# Fitting an antibody to an acidic helix on a glutaredoxin

This site on a glutaredoxin family protein from Chloroflexota posed a mixed chemical problem. One helix carried glutamates right beside an isoleucine, a tryptophan and a methionine, so an antibody Fv had to cover greasy side chains without stranding the neighbouring charges. Every structure and binding outcome here was computed, and none was measured.

Target: MSREVTLYTRSDCGLCNEAIEELWMLRGSLGFTLVSRNVDDDPALIERYNDVVPVIAVGDHVVAHAPIDFTNLRDALSAALG

Starting Fv: VH: DVQLQESGPSLVKPSQTLSLTCSVTGDSISENFWSWIRKFPGNRLEYMGYVAFQGFYSYNPSLKSRISITRDTSKNQYYLDLNSVTTEDTATYYCANLFQGYWGQGTLVTVSA VL: DIVLTQSPATLSVTPGNSVSLSCRASQSIGDRLHWYQQKSHESPRLLIKYASELESGIPSRFSGSGSGTDFTLSINSVETEDFGMYFCQQSIRSPKTFGGGTKLEIK

Structure prediction before any mutation:
Amino acid sequence: MSREVTLYTRSDCGLCNEAIEELWMLRGSLGFTLVSRNVDDDPALIERYNDVVPVIAVGDHVVAHAPIDFTNLRDALSAALG
Amino acid sequence: DVQLQESGPSLVKPSQTLSLTCSVTGDSISENFWSWIRKFPGNRLEYMGYVAFQGFYSYNPSLKSRISITRDTSKNQYYLDLNSVTTEDTATYYCANLFQGYWGQGTLVTVSA
Amino acid sequence: DIVLTQSPATLSVTPGNSVSLSCRASQSIGDRLHWYQQKSHESPRLLIKYASELESGIPSRFSGSGSGTDFTLSINSVETEDFGMYFCQQSIRSPKTFGGGTKLEIK
Repeated sequence: MSREVTLYTRSDCGLCNEAIEELWMLRGSLGFTLVSRNVDDDPALIERYNDVVPVIAVGDHVVAHAPIDFTNLRDALSAALG
Repeated sequence: DVQLQESGPSLVKPSQTLSLTCSVTGDSISENFWSWIRKFPGNRLEYMGYVAFQGFYSYNPSLKSRISITRDTSKNQYYLDLNSVTTEDTATYYCANLFQGYWGQGTLVTVSA
Repeated sequence: DIVLTQSPATLSVTPGNSVSLSCRASQSIGDRLHWYQQKSHESPRLLIKYASELESGIPSRFSGSGSGTDFTLSINSVETEDFGMYFCQQSIRSPKTFGGGTKLEIK
């Protein structure tokens, strides 16, 4: 999937829900597939992202992490998706 | 066209659980966000929460210990369970998809002894 | 929670005249403000999304403006089918919240 955005989340996370909602809205206009992964399901993800969830990434490139500035997110995603 | 229809009891006794069903046609509930909203007497609207794609959910903190929103994708239905109701929970309950602007007709639920 | 304050609570208008309805947010919400109409015994109907985007099928006499904390719904040349309740709703912060509504009624 060449146009995939990954959201790394955590259980019981209000900021994660805000990010999911924003990304769902943007996916229609930017044309990407949204995939989520809960870091609590994977010790390696916990180690990498422990204190910065939610994390928005395109491949290995982190586009944004908590605290997320939604006012700039569309442009950042558009640049990362190319 | 997408249609949402609420069903469930119109009368519930205090301290019991209010259980409602939203039946969705014209779209799959495995995608998108599926919400419950209620309107109190006096026209105040309250967003209660959603269940969404991949099992995501979010609840209004004012309700978090009492509310559960779940889904059954094989029936294309999602549900509201509100525990320990009081007369202050008397309202018209709507199922809705706020991203697309679709709402059910609403169902009045009265909580009374 | 973000509080949306709508004013006036009731607005009486003669058909053919124009009106503006106000919604003020307790903190900046960018353009994440949406307008709904609800007529008696009907479900809410989305009119305007993202402050100013007219929803498909909504008459062009409806328009929205504003950003940040101050938003306006305008109805140019009110028609008899426009009477009812109008609500604003924000979607920037959880929980989503609605304004208290403005009742548009015939003068």

HC and LC mark the antibody's heavy and light chains, each numbered sequentially. In the starting model, HC F33, F53 and F99 gathered around target W24, while LC R32, R93 and K96 paired with target E22, E18 and E21, respectively.

## The light chain and the glutamates

LC R32K + LC P95L was likely beneficial for binding, relative to the starting model. In CDR-L1, lysine kept the salt bridge to target E22 but gave up arginine's contact with M25. Neither residue at LC 95, in CDR-L3, steadily touched the target. Elsewhere, HC Y50 gained a hydrogen bond to target N17, and LC R93 lost its salt bridge. These contacts did not clearly explain the gain. The variant became the working design.

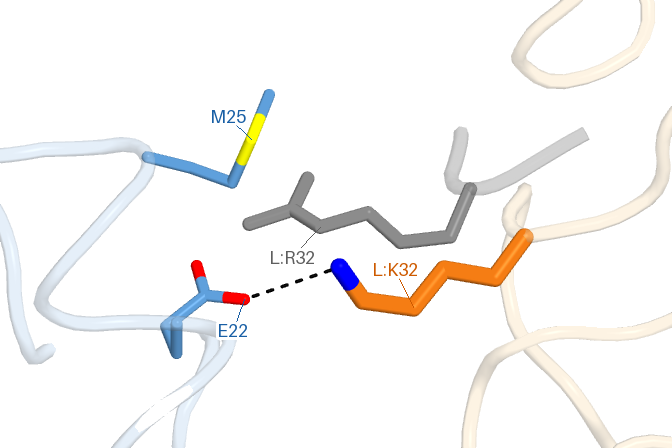
LC R32K beside target E22 and M25, with the old side chain gray, the new one orange and target residues blue. Each close-up shows one of several predicted models, with close polar atoms joined by dashes; the text follows the consensus of the predictions, so the two can differ.

## CDR-H2 between helix and strands

In the model, HC Q54D + HC Y57T appeared to leave the antibody far worse at binding. Aspartate traded glutamine's hydrogen bond to the target L34 backbone for one to S36. Threonine only grazed target N17, which lost its hydrogen bonds to both the HC 57 backbone and HC Y50. The LC S94 backbone also let go of target E18. A β-branched threonine may have unsettled the loop, and the variant was dropped.

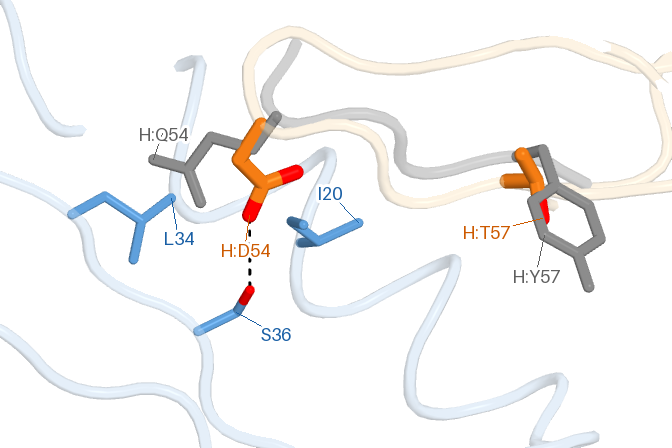
HC Q54D + HC Y57T near target I20, L34 and S36.

HC Q54D + HC F56M was predicted to preserve the working design's affinity. Aspartate again bonded to target S36. Where phenylalanine had rested on target I20 and S36, flexible methionine reached T9, C16, N17 and I20. The broader contact brought no net benefit, and ties like this were not carried forward.

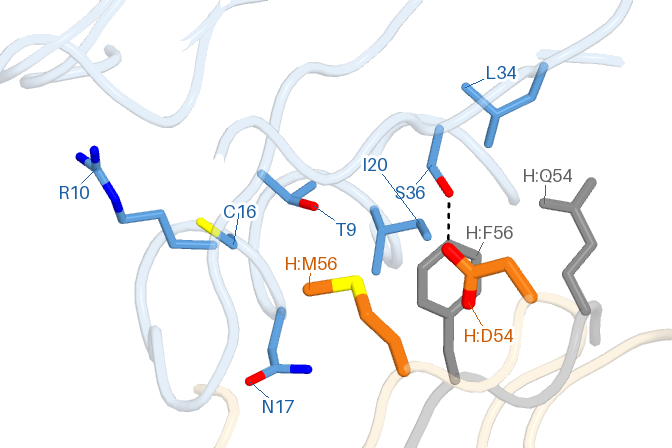
HC Q54D + HC F56M among target T9, C16, N17, I20 and S36.

HC F56M + HC S58F was likely neutral for modelled binding. Methionine lay against target T9 and I20, and the new ring covered N17, which serine had only brushed. Added contacts from HC Q54 and F99 may have been offset by losing the LC S94 backbone bond to target E18.

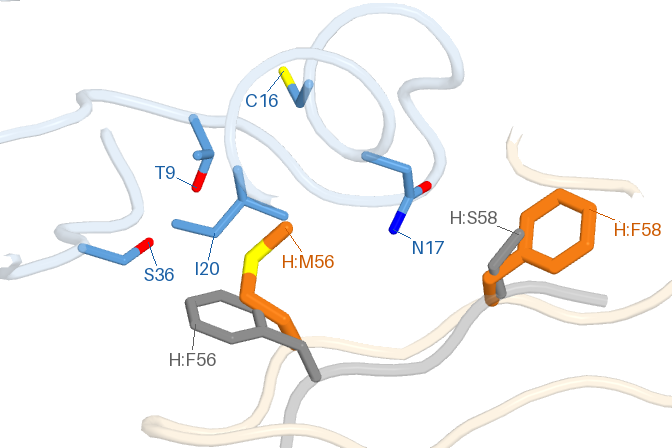
HC F56M + HC S58F near target T9, N17 and I20.

HC F56W + LC R93W appeared to leave predicted binding no better or worse. The HC tryptophan spread across target L7, T9, C16, N17 and I20. The LC tryptophan leaned on target E18, which arginine had scarcely reached. Both sites seemed to have room for bulk, but filling them together earned nothing.

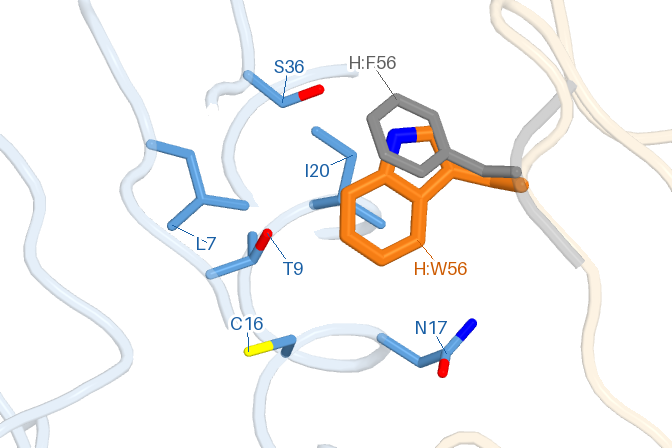
HC F56W beside target L7, T9, C16, N17 and I20.

HC Q54D + HC S58F was predicted to enhance affinity. Aspartate made the same switch from the target L34 backbone to S36, whose hydroxyl suits a carboxylate. Phenylalanine, like serine before it, only skimmed target N17. HC F99 shifted from target M25 to W24, and LC S94 gained a hydrogen bond to target E21. Each mutation had tied when paired with HC F56M, so neither could take sole credit. Both entered the working design.

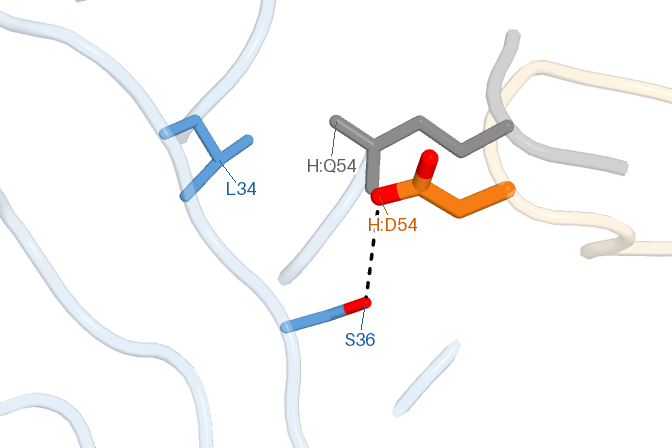
HC Q54D beside target L34 and S36.

## The tryptophan's rim and the polar contacts

HC E31F + HC Y57L + LC I92Y + LC R93K was likely neutral for computed binding, relative to the new working design. In CDR-H1, phenylalanine still touched target W24 but forfeited glutamate's salt bridge to R27. Leucine kept the backbone hydrogen bond to target N17, suggesting that this bond did not need tyrosine. Both LC positions stayed peripheral.

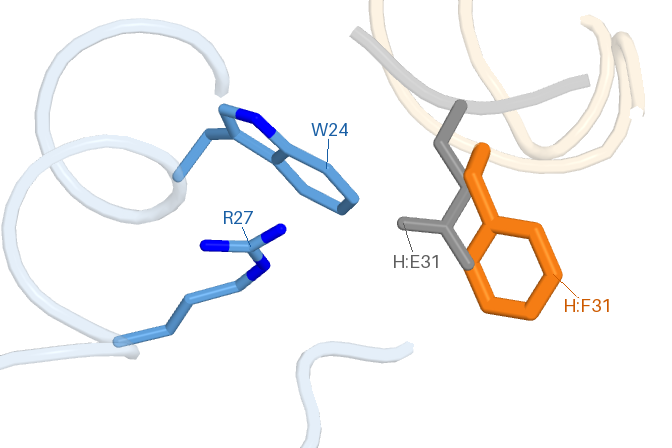
HC E31F beside target W24 and R27.

In the model, HC E31L + HC Y50Q left binding about where it had been. Leucine likewise held target W24 and lost R27. In CDR-H2, glutamine reproduced tyrosine's hydrogen bonds to target N17 and E21, without the ring's packing. The HC Y57 backbone bond to target N17 disappeared here too, so that loss alone probably did not explain the threonine variant's result.

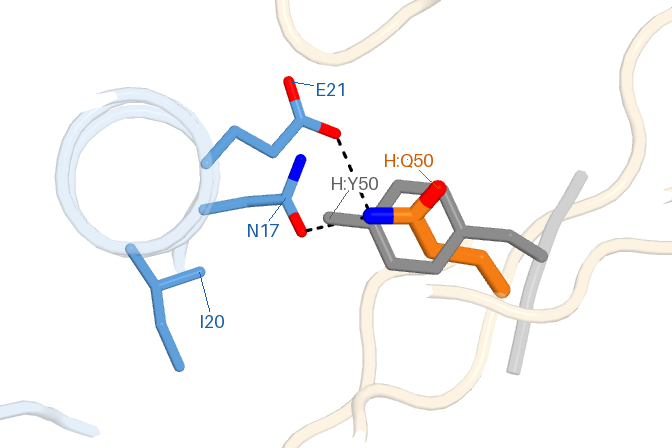
HC Y50Q near target N17, I20 and E21.

HC E31Q + LC K32Y was expected to preserve affinity. Glutamine stayed on target W24 without the bridge to R27, and tyrosine replaced lysine's salt bridge to target E22 with a hydrogen bond and packing. Neither antibody charge seemed essential.

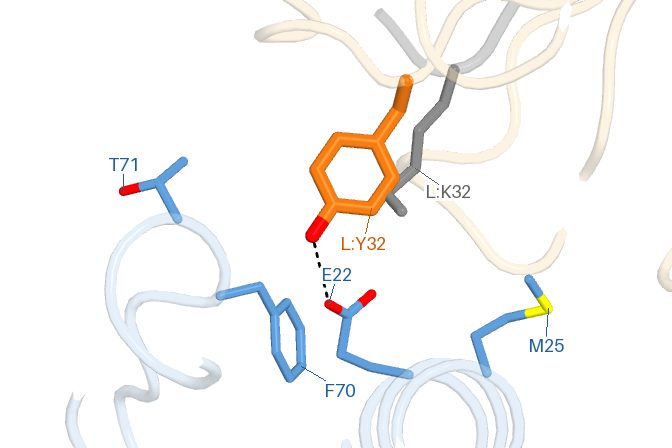
LC K32Y near target E22, M25, F70 and T71.

HC N32I + LC I92F was likely detrimental to modelled binding, and was discarded. Isoleucine in CDR-H1 touched target W24 as asparagine had, and LC 92 still hardly reached target E18. The contacts offered no explanation.

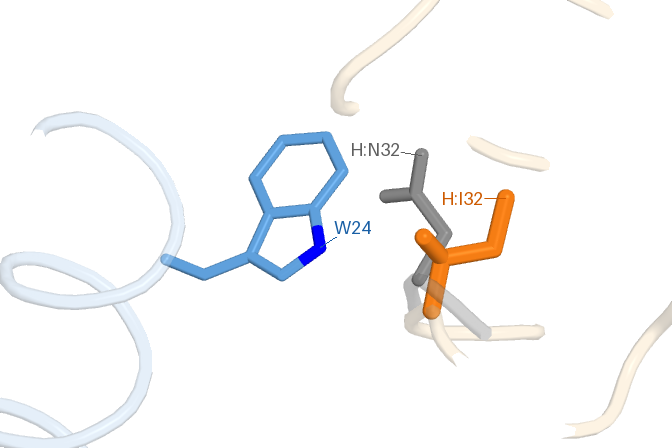
HC N32I beside target W24.

## The loops on either side of the helix

HC E31D + HC F56M + HC Y57Q + LC K96R appeared to leave the antibody better at binding in the model. Aspartate retained target W24 but lost the bridge to R27. Methionine kept target T9 and I20, exchanging S36 for C16 and N17. Glutamine preserved the backbone bond to target N17, and arginine the salt bridge to E21. HC D54 also settled against target S36, and HC F99 regained target M25.

Since HC F56M had already featured in two ties, its wider reach could not simply be credited. All four mutations were carried forward.

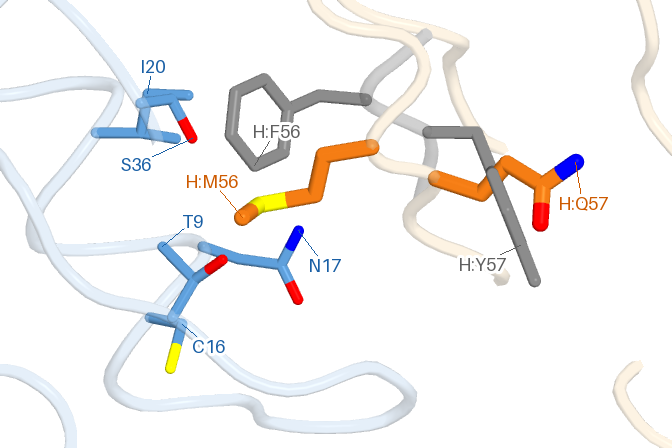
HC F56M + HC Y57Q among target T9, C16, N17, I20 and S36.

HC N32G + HC F58S, compared with that working design, was predicted to reduce affinity. Glycine, lacking a side chain, nearly lost contact with target W24, while serine still met N17 as phenylalanine had. New bonds from HC D31 to target W24 and R27 did not compensate. Thinner packing around the indole was a plausible cause, though removing the HC 58 ring may also have mattered. Neither mutation was kept.

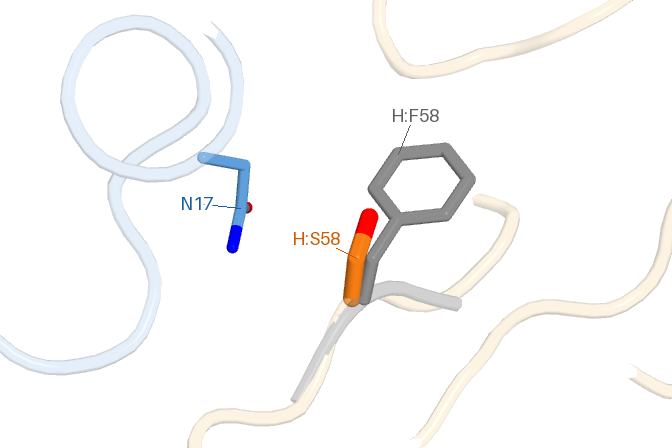
HC F58S beside target N17.

## The CDR1 loops and the aromatic core

HC I29V + LC D31S was likely neutral for predicted binding. Neither position made lasting target contact before or after, which probably explained why trimming a methyl group and removing a charge mattered so little.

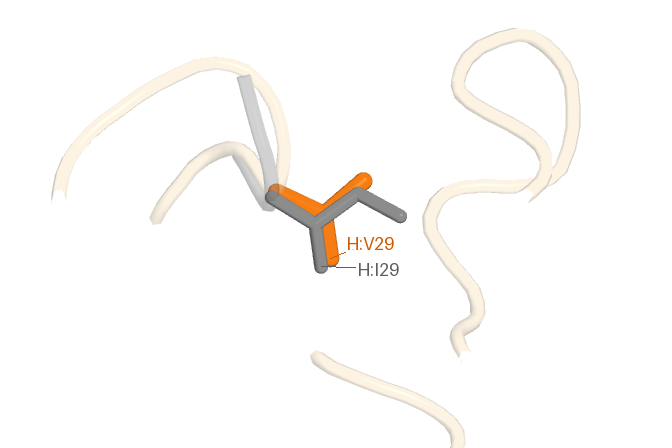
HC I29V, with no target residue near enough to draw.

In the model, HC N32A + HC F33K + HC F53I + LC R93Y left the antibody far worse at binding. No reliable complex emerged, so new contacts could not be read. Previously, all three HC residues had touched target W24 and both rings had covered I20, whereas LC R93 was marginal. Replacing those rings with a charge and a smaller side chain plausibly dismantled the hydrophobic core. The working design stood.

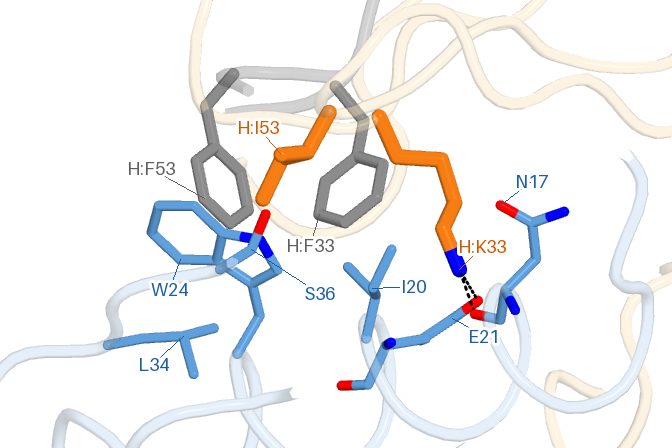
HC F33K + HC F53I near target I20, E21, W24 and L34.

HC D31T + HC N32D + HC Y50M + HC D54G was predicted to reduce affinity sharply and was also dropped. Again, the antibody could not be placed with confidence. Methionine could not supply tyrosine's hydrogen bonds to target N17 and E21, glycine removed the side chain that met S36, and two neighbours of target W24 changed. Any of these might have contributed.

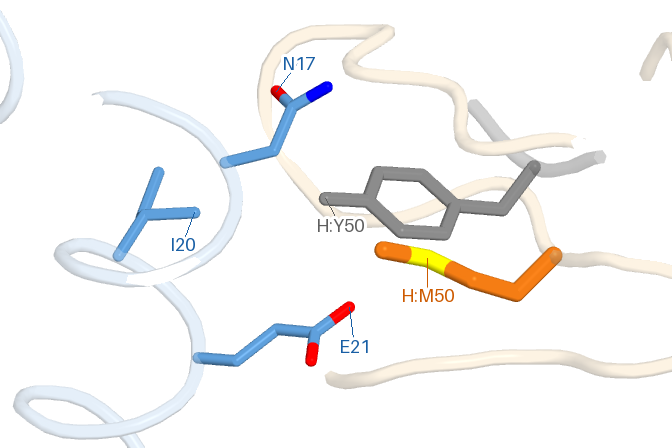
HC Y50M near target N17, I20 and E21.

## The whole interface

The best design combined HC E31D + Q54D + F56M + Y57Q + S58F with LC R32K + P95L + K96R. Its interface was confidently modelled, and its predicted binding was far better than the starting Fv's.

Final Fv: VH: DVQLQESGPSLVKPSQTLSLTCSVTGDSISDNFWSWIRKFPGNRLEYMGYVAFDGMQFYNPSLKSRISITRDTSKNQYYLDLNSVTTEDTATYYCANLFQGYWGQGTLVTVSA VL: DIVLTQSPATLSVTPGNSVSLSCRASQSIGDKLHWYQQKSHESPRLLIKYASELESGIPSRFSGSGSGTDFTLSINSVETEDFGMYFCQQSIRSLRTFGGGTKLEIK

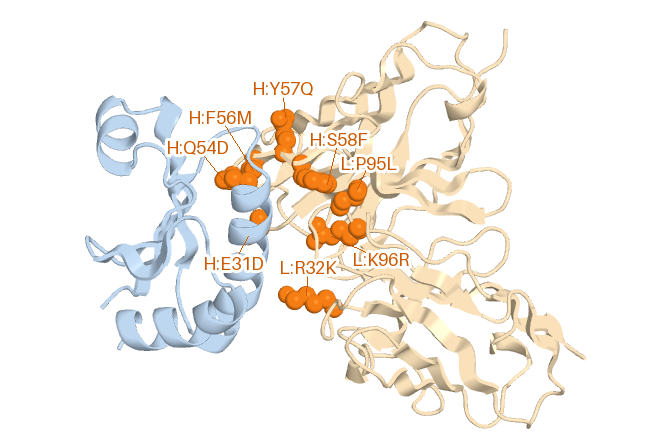
The final complex, with the target pale blue, the antibody pale orange and mutated side chains as orange spheres.

The predictions favored an aromatic core, with HC F33, F53 and F99 covering target I20, W24 and M25, surrounded by polar partners. Those were a cation at LC 96 for target E21, a cation or hydrogen-bond donor at LC 32 for target E22, and a hydrogen-bonding side chain at HC 50 for target N17 and E21. In CDR-H2, they favored aspartate at HC 54 facing target S36, methionine at HC 56 between helix and strand, and phenylalanine at HC 58 by target N17, although each gain came in combination.

HC 31 tolerated varied side chains, and extra bulk at LC 92 or 93 brought no evident reward. The predictions argued against stripping the core rings or several polar partners at once, and cast suspicion on threonine at HC 57. They also favored keeping HC N32 beside target W24: every variant that replaced it fared worse, though none changed it alone.